# Recognising a mixed greasy and acidic face on a bacterial response regulator domain

## The target surface

A binder for this site has to solve two chemical problems at once. The surface offers exposed hydrophobic side chains, which reward close, water-excluding contact, but acidic residues ring them, and exposed backbone groups between them need polar partners. The target is a bacterial response regulatory domain-containing protein, and the sequence shown may be one domain of it. Such domains typically receive a phosphoryl group on a conserved aspartate.

Every structure and every ranking below is computed; nothing here has been measured.

Target sequence: MQDGKYVIMLIDDDPDFIAAMKMILEANGYIIKEAKSAEEGLKKYKSINPDLILVDLMMEEVDSGTNFVKELKLLGNKAPVFLLSAAGDEMTGNVDYTELGFAGVFQKPIQNERLLNVLKAKLK

The binder is a nanobody, numbered sequentially along the chain shown.

Starting nanobody: QVQLQESGGGLVQPGGSLRLSCAASGSTSRIYLMGWYRQDPGKGRELVALISGGILIYYAGSVKGRFTISRDNAKNTVYLEMSSLKPEDTAVYYCNANVAITRSTSQGFWGQGTQVTVSS

Backbone model:
């Protein structure tokens, strides 16, 4: 929390999506800090000290051996982590994102009201 | 427009090891998630393992600790290192890749499968 506002870290390599999310969330009293990869997000984690993390699954990445949520836990993270995914993902079976350490999943395109309601519920 | 070609299947004794490979070709720059599924005849496909670029790695409970998924982005290839193989691992193993069609939609592509047989 900075200056009485919750801090949200947004990890996404899409600059248009980042710009749109910043407009919405800042207008609703949140501080947004971005990172363009999971590696950058981990490097910035301690300086940002986020209250909630949004991380995009659809990023082009170079380090496939990293488990992002596990690395955050090693850094002492207590903030809920939400995964952003695409409509039409061919993820089959009963992948339990909670077992992987995610607090939930949002499908793109993000519905603003749903996002804001979940943020209010998770951040008190 | 992604083609997936599996290789590395075969016949192995219980306790043995195999390494499956899946090479992706075509419009591969938008692949963000790859994985392995397996299927017995007359049954649905079962998720075995998934890998993304740094966000998640998932294993089904039945293979956790015995199988390792890895990805070589330079070759657009995903691997499944299988060890301590059991007769119940016998199946056709299929590679899957999810490709971003737009920034908010995706499409899955499948390989033709490779047979793994663990004979008792």
């Amino acid at each position: 929390m900075q200056d009485g506002k919750y801090v949200i870290m947004l990890i996404d390599d899409d600059p248009d999506f980042i710009a749109a999310m910043k407009m919405i969330l800042e207008a609703n009293g949140y501080i947004i800090k971005e990172a363009k990869s999971a590696e950058e997000g981990l490097k910035k984690y301690k300086s940002i000290n986020p209250d909630l993390i949004l991380v995009d699954l659809m990023m082009e990445e170079v380090d496939s051996g990293t488990n992002f949520v596990k690395e955050l836990k090693l850094l002492g993270n207590k903030a809920p982590v939400f995964l952003l995914s695409a409509a039409g993902d061919e993820m089959t079976g009963n992948v339990d994102y909670t077992e992987l350490g995610f607090a939930g999943v949002f499908q793109k395109p993000i519905q603003n009201e749903r996002l804001l309601n979940v943020l209010k519920a998770k951040l008190k | 427009q992604v083609q997936l070609q599996e290789s590395g299947g075969g016949l192995v004794q219980p306790g043995g090891s195999l390494r499956l490979s899946c090479a992706a070709s075509g419009s591969t720059s938008r692949i963000y998630l790859m994985g392995w599924y397996r299927q017995d005849p007359g049954k649905g496909r079962e998720l075995v393992a998934l890998i993304s670029g740094g966000i998640l790695i998932y294993y089904a409970g039945s293979v956790k600790g015995r199988f390792t998924i890895s990805r070589d982005n330079a070759k657009n290839t995903v691997y499944l290192e299988m060890s301590s193989l059991k007769p119940e691992d016998t199946a056709v193993y299929y590679c899957n890749a999810n490709v971003a069609i737009t920034r908010s939609t995706s499409q899955g592509f499948w390989g033709q499968g490779t047979q793994v047989t663990v004979s008792s």

On the target, L57, M58, M59, M91, V95 and L100 supply much of the greasy surface, while D14, E60, E61, D89 and E99 supply negative charge. Each candidate below is compared with the parent sequence, the best design so far, and replaces it only if it ranks higher.

## The A87 edge and the CDR1 tyrosine

The first candidate carries two CDR3 substitutions, S104->F and S106->Y. It is predicted to bind worse, and the parent sequence stays. In the parent, the backbone of S104 hydrogen-bonds with the backbone of target A87 while the residue packs against K108 and P109; S106 only grazes A86 to D89. The model cannot place the candidate reliably, so its new contacts are unknown. A plausible reason is bulk, since both small side chains become large aromatic ones.

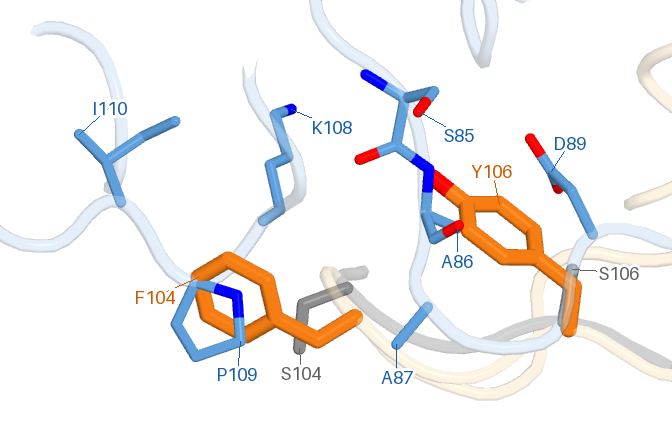
S104->F and S106->Y laid onto the earlier pose, near target residues A86, A87, K108 and P109; the old side chains are gray, the new ones orange and the target's residues blue. Only one of the repeated predictions is pictured each time, with dashes for its possible hydrogen bonds; the description keeps to bonds found in a majority of the models.

The second candidate combines Y32->W in CDR1 with R103->K in CDR3. Its predicted binding is far weaker, and it is set aside. Y32 lies against target L57, M58 and D89 and hydrogen-bonds to D89, while R103 forms a salt bridge with D14. No trustworthy pose emerges for the pair. Lysine keeps the positive charge, whereas tryptophan lacks tyrosine's hydroxyl, so the change at 32 may matter more, though the two are not separated.

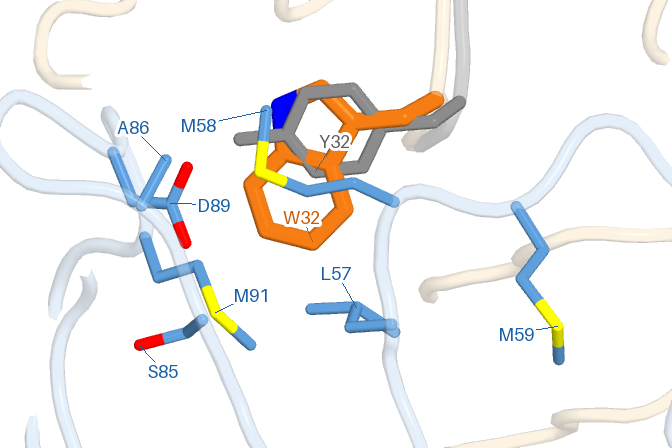
Y32->W laid onto the earlier pose, with target residues L57, M58, D89 and M91.

The third candidate pairs Y32->D with G53->R in CDR2. It ranks far lower than the parent sequence, which is retained. Here too the new interface is unresolved. Y32 has the contacts just described, and G53 makes only slight contact with target E61 and D63. Aspartate removes the aromatic ring and brings a negative charge towards D89, which probably repels it; an arginine near two acids does not visibly compensate.

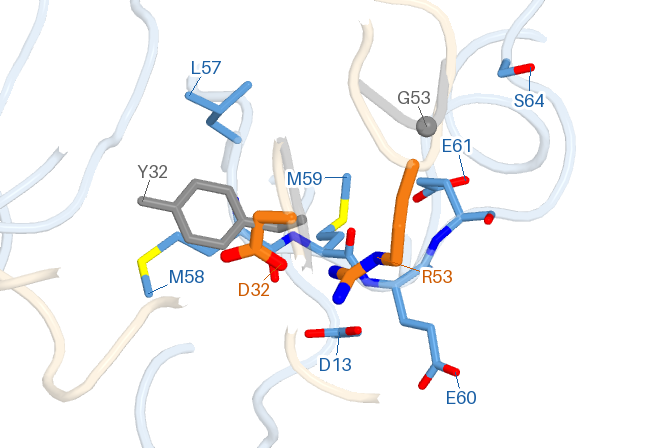
Y32->D and G53->R laid onto the earlier pose, with target residues L57, M58, E60 and E61.

## The CDR2 face and the D14 corner

The next candidate carries G53->Y and L56->M, both in CDR2. It ranks about level with the parent sequence and is not carried forward. Y53 touches E61 and D63 as lightly as glycine did. M56 keeps its packing on target L100 but loses that on L57. Elsewhere, binder K64 gains a salt bridge with E99, L50 and N98 gain packing on M91, and Y32 loses packing on D89. These gains and losses may simply offset one another.

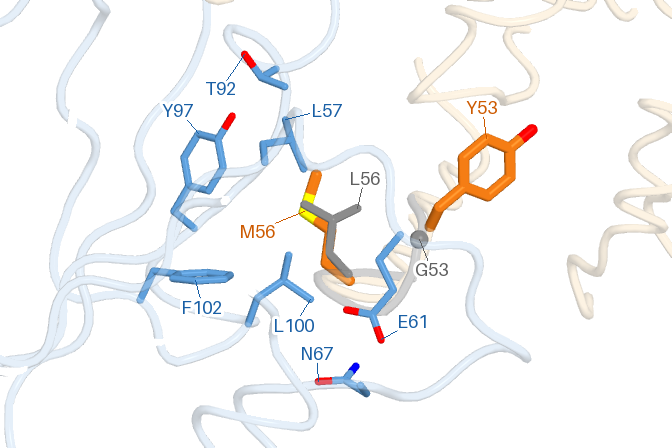
G53->Y and L56->M, with target residues L57, E61, Y97 and L100.

Two CDR3 substitutions follow, N96->S and R103->H. This candidate is predicted to bind better and becomes the parent sequence. N96 barely reached target E90, whereas S96 packs on M91. H103 still packs on D14 but gives up the salt bridge. K64 now pairs with E99, and Y32 no longer packs on D89. The contacts do not show which substitution is responsible, only that the D14 salt bridge can be lost without lowering the rank.

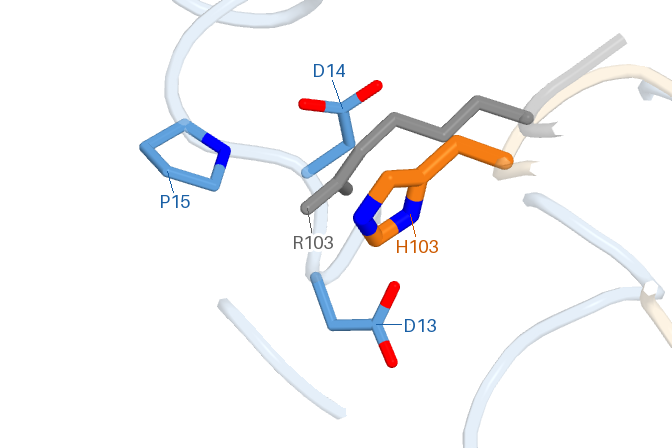
R103->H, with target residues D13, D14 and P15.

The following candidate tests H103->R together with T105->Q, also in CDR3. It is expected to reduce affinity, so H103 and T105 remain. R103 recovers the salt bridge with D14 while still packing on it, and Q105 brushes M58, A86 and A87 just as threonine did. Nothing in these contacts explains the drop; a restored charge pair is evidently not enough to raise the rank.

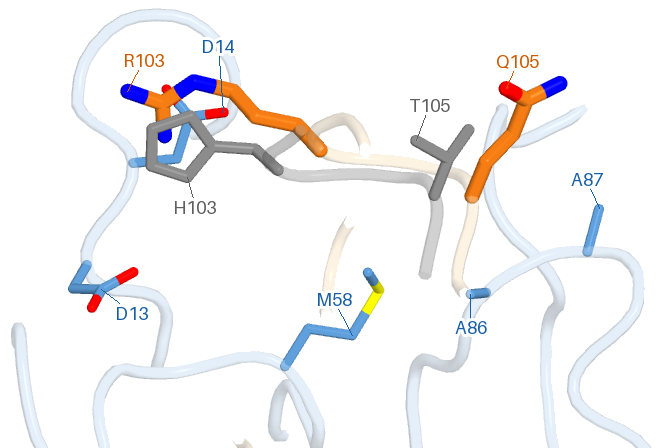
H103->R and T105->Q, with target residues D14, M58, A86 and A87.

## L57, M91 and the K108 side

Y32->L in CDR1 now comes with L50->T in CDR2. Predicted binding is far weaker, and the parent sequence is unchanged. Y32 packs on L57 and M58 and hydrogen-bonds to D89, while L50 sits loosely near M91, T92 and V95. The candidate has no dependable pose. Leucine could still cover greasy surface, but it has no hydroxyl or aromatic ring, which may be what the site misses.

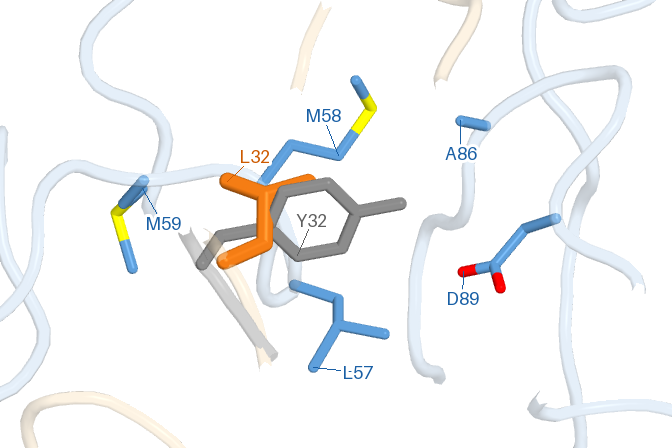
Y32->L laid onto the earlier pose, with target residues L57, M58, M59 and D89.

Another candidate joins I31->Y in CDR1 to S104->P in CDR3. It ranks far lower and is dropped. I31 only skims target E61, but S104 pairs backbone to backbone with A87 and packs on K108. The new arrangement cannot be modelled with confidence. Proline restricts the backbone and limits its hydrogen bonding, so it is a likely poor fit at 104, although I31->Y may contribute.

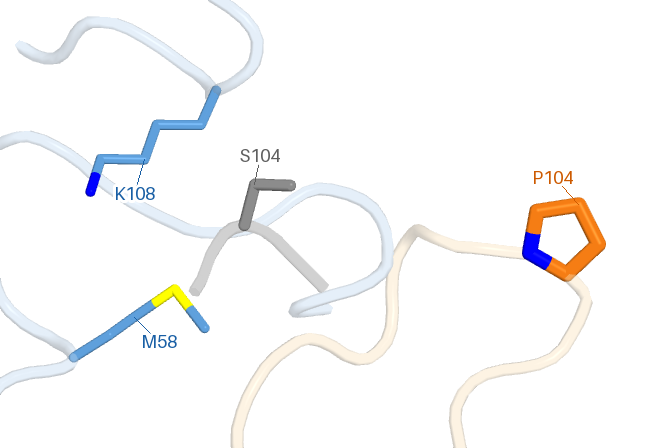
S104->P laid onto the earlier pose, with target residues M58 and K108.

Three substitutions come next: L33->V in CDR1, with L50->T and G54->S in CDR2. The candidate is predicted to bind worse, and the parent sequence stands. V33 and T50 both now pack on target M91, S54 keeps the backbone hydrogen bond with F68 that G54 made, and Y32 regains packing on D89. Against this, L56 loses its packing on L100. Two leucines have been trimmed, one to a polar residue, and the reduced greasy surface may account for the result.

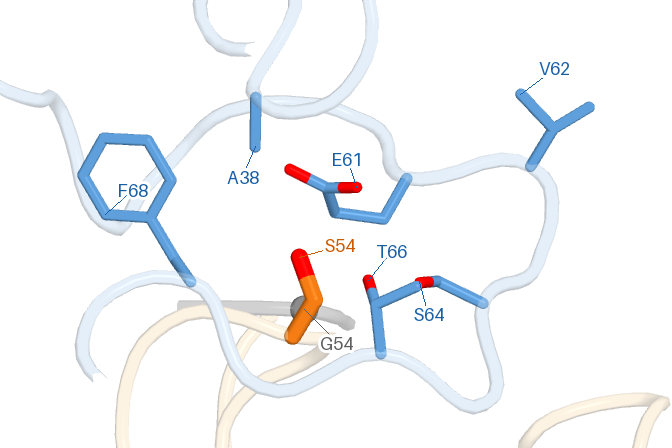
G54->S, with target residues A38, E61, T66 and F68.

## Around A38, A87 and D89

The next candidate changes L50->V and G54->Q in CDR2 and S106->A in CDR3. Its predicted binding is far stronger, and it becomes the parent sequence. V50 packs on M91. The side chain of Q54 hydrogen-bonds to the backbone of A38 and E60 and packs on A38, M59 and V62, while its own backbone keeps the bond with F68. A106 gains a backbone hydrogen bond with A87. Elsewhere, L33 packs on L57, Y37 hydrogen-bonds to N94, and the I55 backbone bonds with that of F68. Glutamine offers polar groups that glycine lacks, a reasonable partial explanation, but the three substitutions are not tested apart.

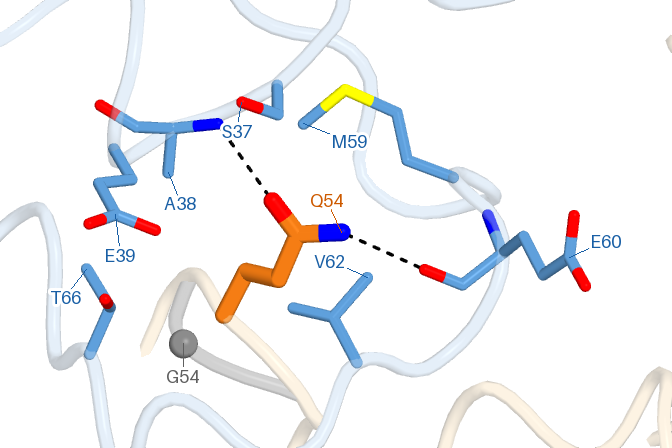
G54->Q, with target residues A38, E39, M59, E60 and V62.

Y32->Q and G35->Q in CDR1 are then combined with T102->I in CDR3. This candidate ranks far lower, leaving the parent sequence in place. Y32 packs on L57, M58 and D89 and hydrogen-bonds to D89; G35 and T102 only graze M91 and M58 respectively. The model offers no reliable pose. Glutamine can hydrogen-bond but has no aromatic ring to set against L57 and M58, a probable part of the loss.

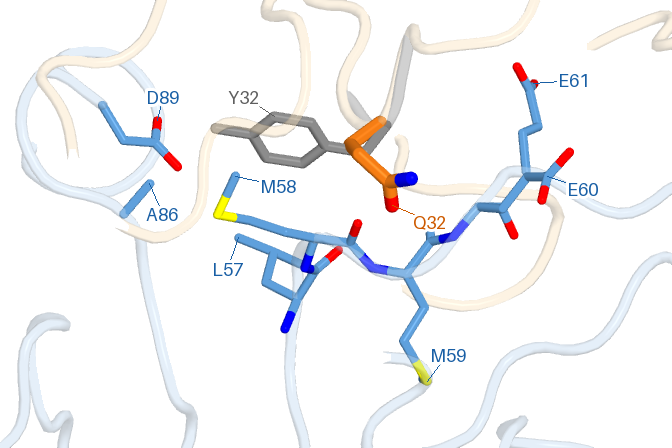
Y32->Q laid onto the earlier pose, with target residues L57, M58, E61 and D89.

A CDR3 pair follows, N98->A and S104->V. It is predicted to bind better and is carried forward. N98 hydrogen-bonds to D89 and packs on M91; A98 keeps only packing on D89. V104 retains the backbone bond with A87 and the packing on K108, and adds packing on P109. Around them, the Y32 hydrogen bond moves from D89 to T92, L33 shifts its packing from M91 to T92, and V50 reaches V95. Valine's greater hydrophobicity probably suits P109, though its share of the gain is not isolated.

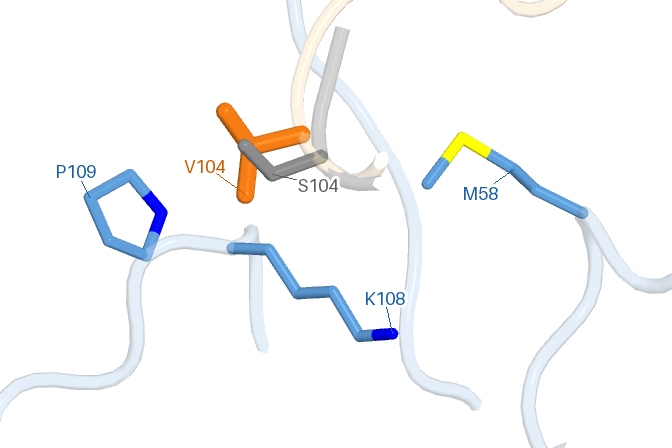
S104->V, with target residues M58, K108 and P109.

## The L100 patch and its borders

This candidate brings Q54->F and L56->I in CDR2 and A98->F in CDR3. It ranks far lower, and the parent sequence is kept. F54 packs on A38, V55, M59, E61 and F68 and keeps its backbone bond with F68, but the side-chain hydrogen bonds to A38 and E60 are gone. I56 hardly meets L100 and F102, where L56 packed on both and on L57 and Y97. F98 packs on D89, E90 and M91. Meanwhile, Y32 bonds to D89 instead of T92, L33 returns from T92 to M91, and Y37 loses its bond to N94. Phenylalanine cannot replace glutamine's side-chain hydrogen bonds, which may explain some of the fall.

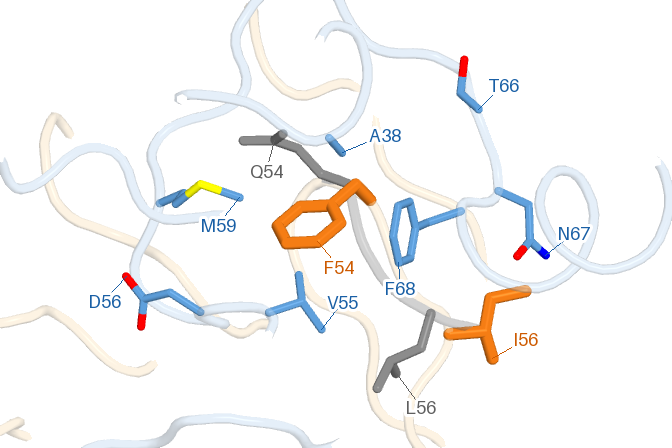
Q54->F and L56->I, with target residues A38, V55, M59 and F68.

I57->L and Y58->F, again in CDR2, form the next candidate. Predicted binding is far weaker, so neither is adopted. Binder I57 only grazes N67 and L100, while its leucine replacement packs on target L57. Y58 packs on V95, D96 and L100; F58 keeps V95 alone. Y32 and L33 again turn from T92 to D89 and M91, and V50 loses V95. Losing the tyrosine hydroxyl may weaken the fit beside polar D96, but I57->L changes at the same time.

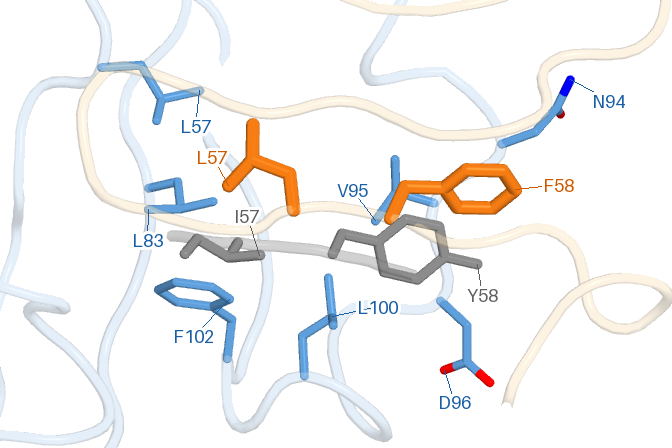
I57->L and Y58->F, with target residues L57, V95, D96 and L100.

A further candidate has L56->F in CDR2 and A106->Y in CDR3. It is expected to reduce affinity, and the parent sequence remains. F56 packs on the same residues as leucine, namely L57, Y97, L100 and F102, and I55 gains packing on F102. Y106, however, packs on G88 and loses the backbone bond with A87. Y32 and L33 also lose their contacts with T92, and Y37 its packing on M91. The bulk of tyrosine at 106 is a likely contributor.

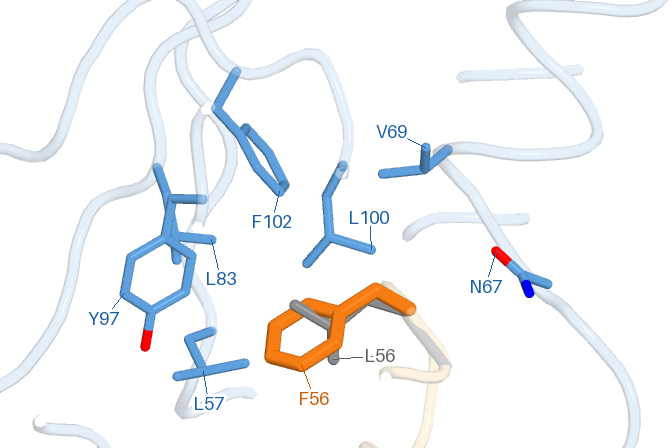
L56->F, with target residues L57, Y97, L100 and F102.

The best design overall is therefore the one carrying V50, Q54, S96, A98, H103, V104 and A106, which ranks far higher than the starting nanobody in predicted binding.

Final nanobody: QVQLQESGGGLVQPGGSLRLSCAASGSTSRIYLMGWYRQDPGKGRELVAVISGQILIYYAGSVKGRFTISRDNAKNTVYLEMSSLKPEDTAVYYCSAAVAITHVTAQGFWGQGTQVTVSS

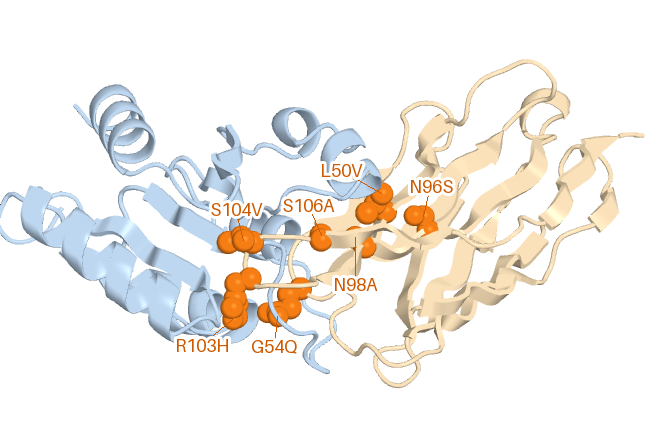
The whole final complex, with the target in pale blue, the binder in pale orange, and the side chains that differ from the start as orange spheres.

## What this target asks of a binder

The predictions favor a greasy CDR2 core with polar contacts at its edges. L56 covers L57, Y97, L100 and F102, V50 meets M91 and V95, and Y58 spans V95, D96 and L100. Medium-sized hydrophobic side chains suit the first two positions, and a tyrosine the third. At 54, glutamine is favored for pairing with the backbone of A38 and E60, although it arrived with other substitutions.

In CDR1, Y32 is the steadiest signal: tryptophan, aspartate, leucine and glutamine all rank far lower there, albeit always with companion changes. The position appears to want an aromatic ring and a hydroxyl together.

In CDR3, position 104 favors a compact hydrophobic residue that preserves the backbone bond with A87; phenylalanine and proline both appear in lower-ranked candidates. Position 106 favors alanine over tyrosine. Histidine at 103 is preferred to arginine beside D14, for reasons the contacts leave open. At the rim, K64 and R71 give the final model salt bridges with E99 and E61.

The predictions advise against bulk next to A87, negative charge near D89, and exchanging side-chain hydrogen bonds for greasy contact alone. Since most substitutions were tried in combination, these preferences are best treated as hypotheses for single-substitution tests.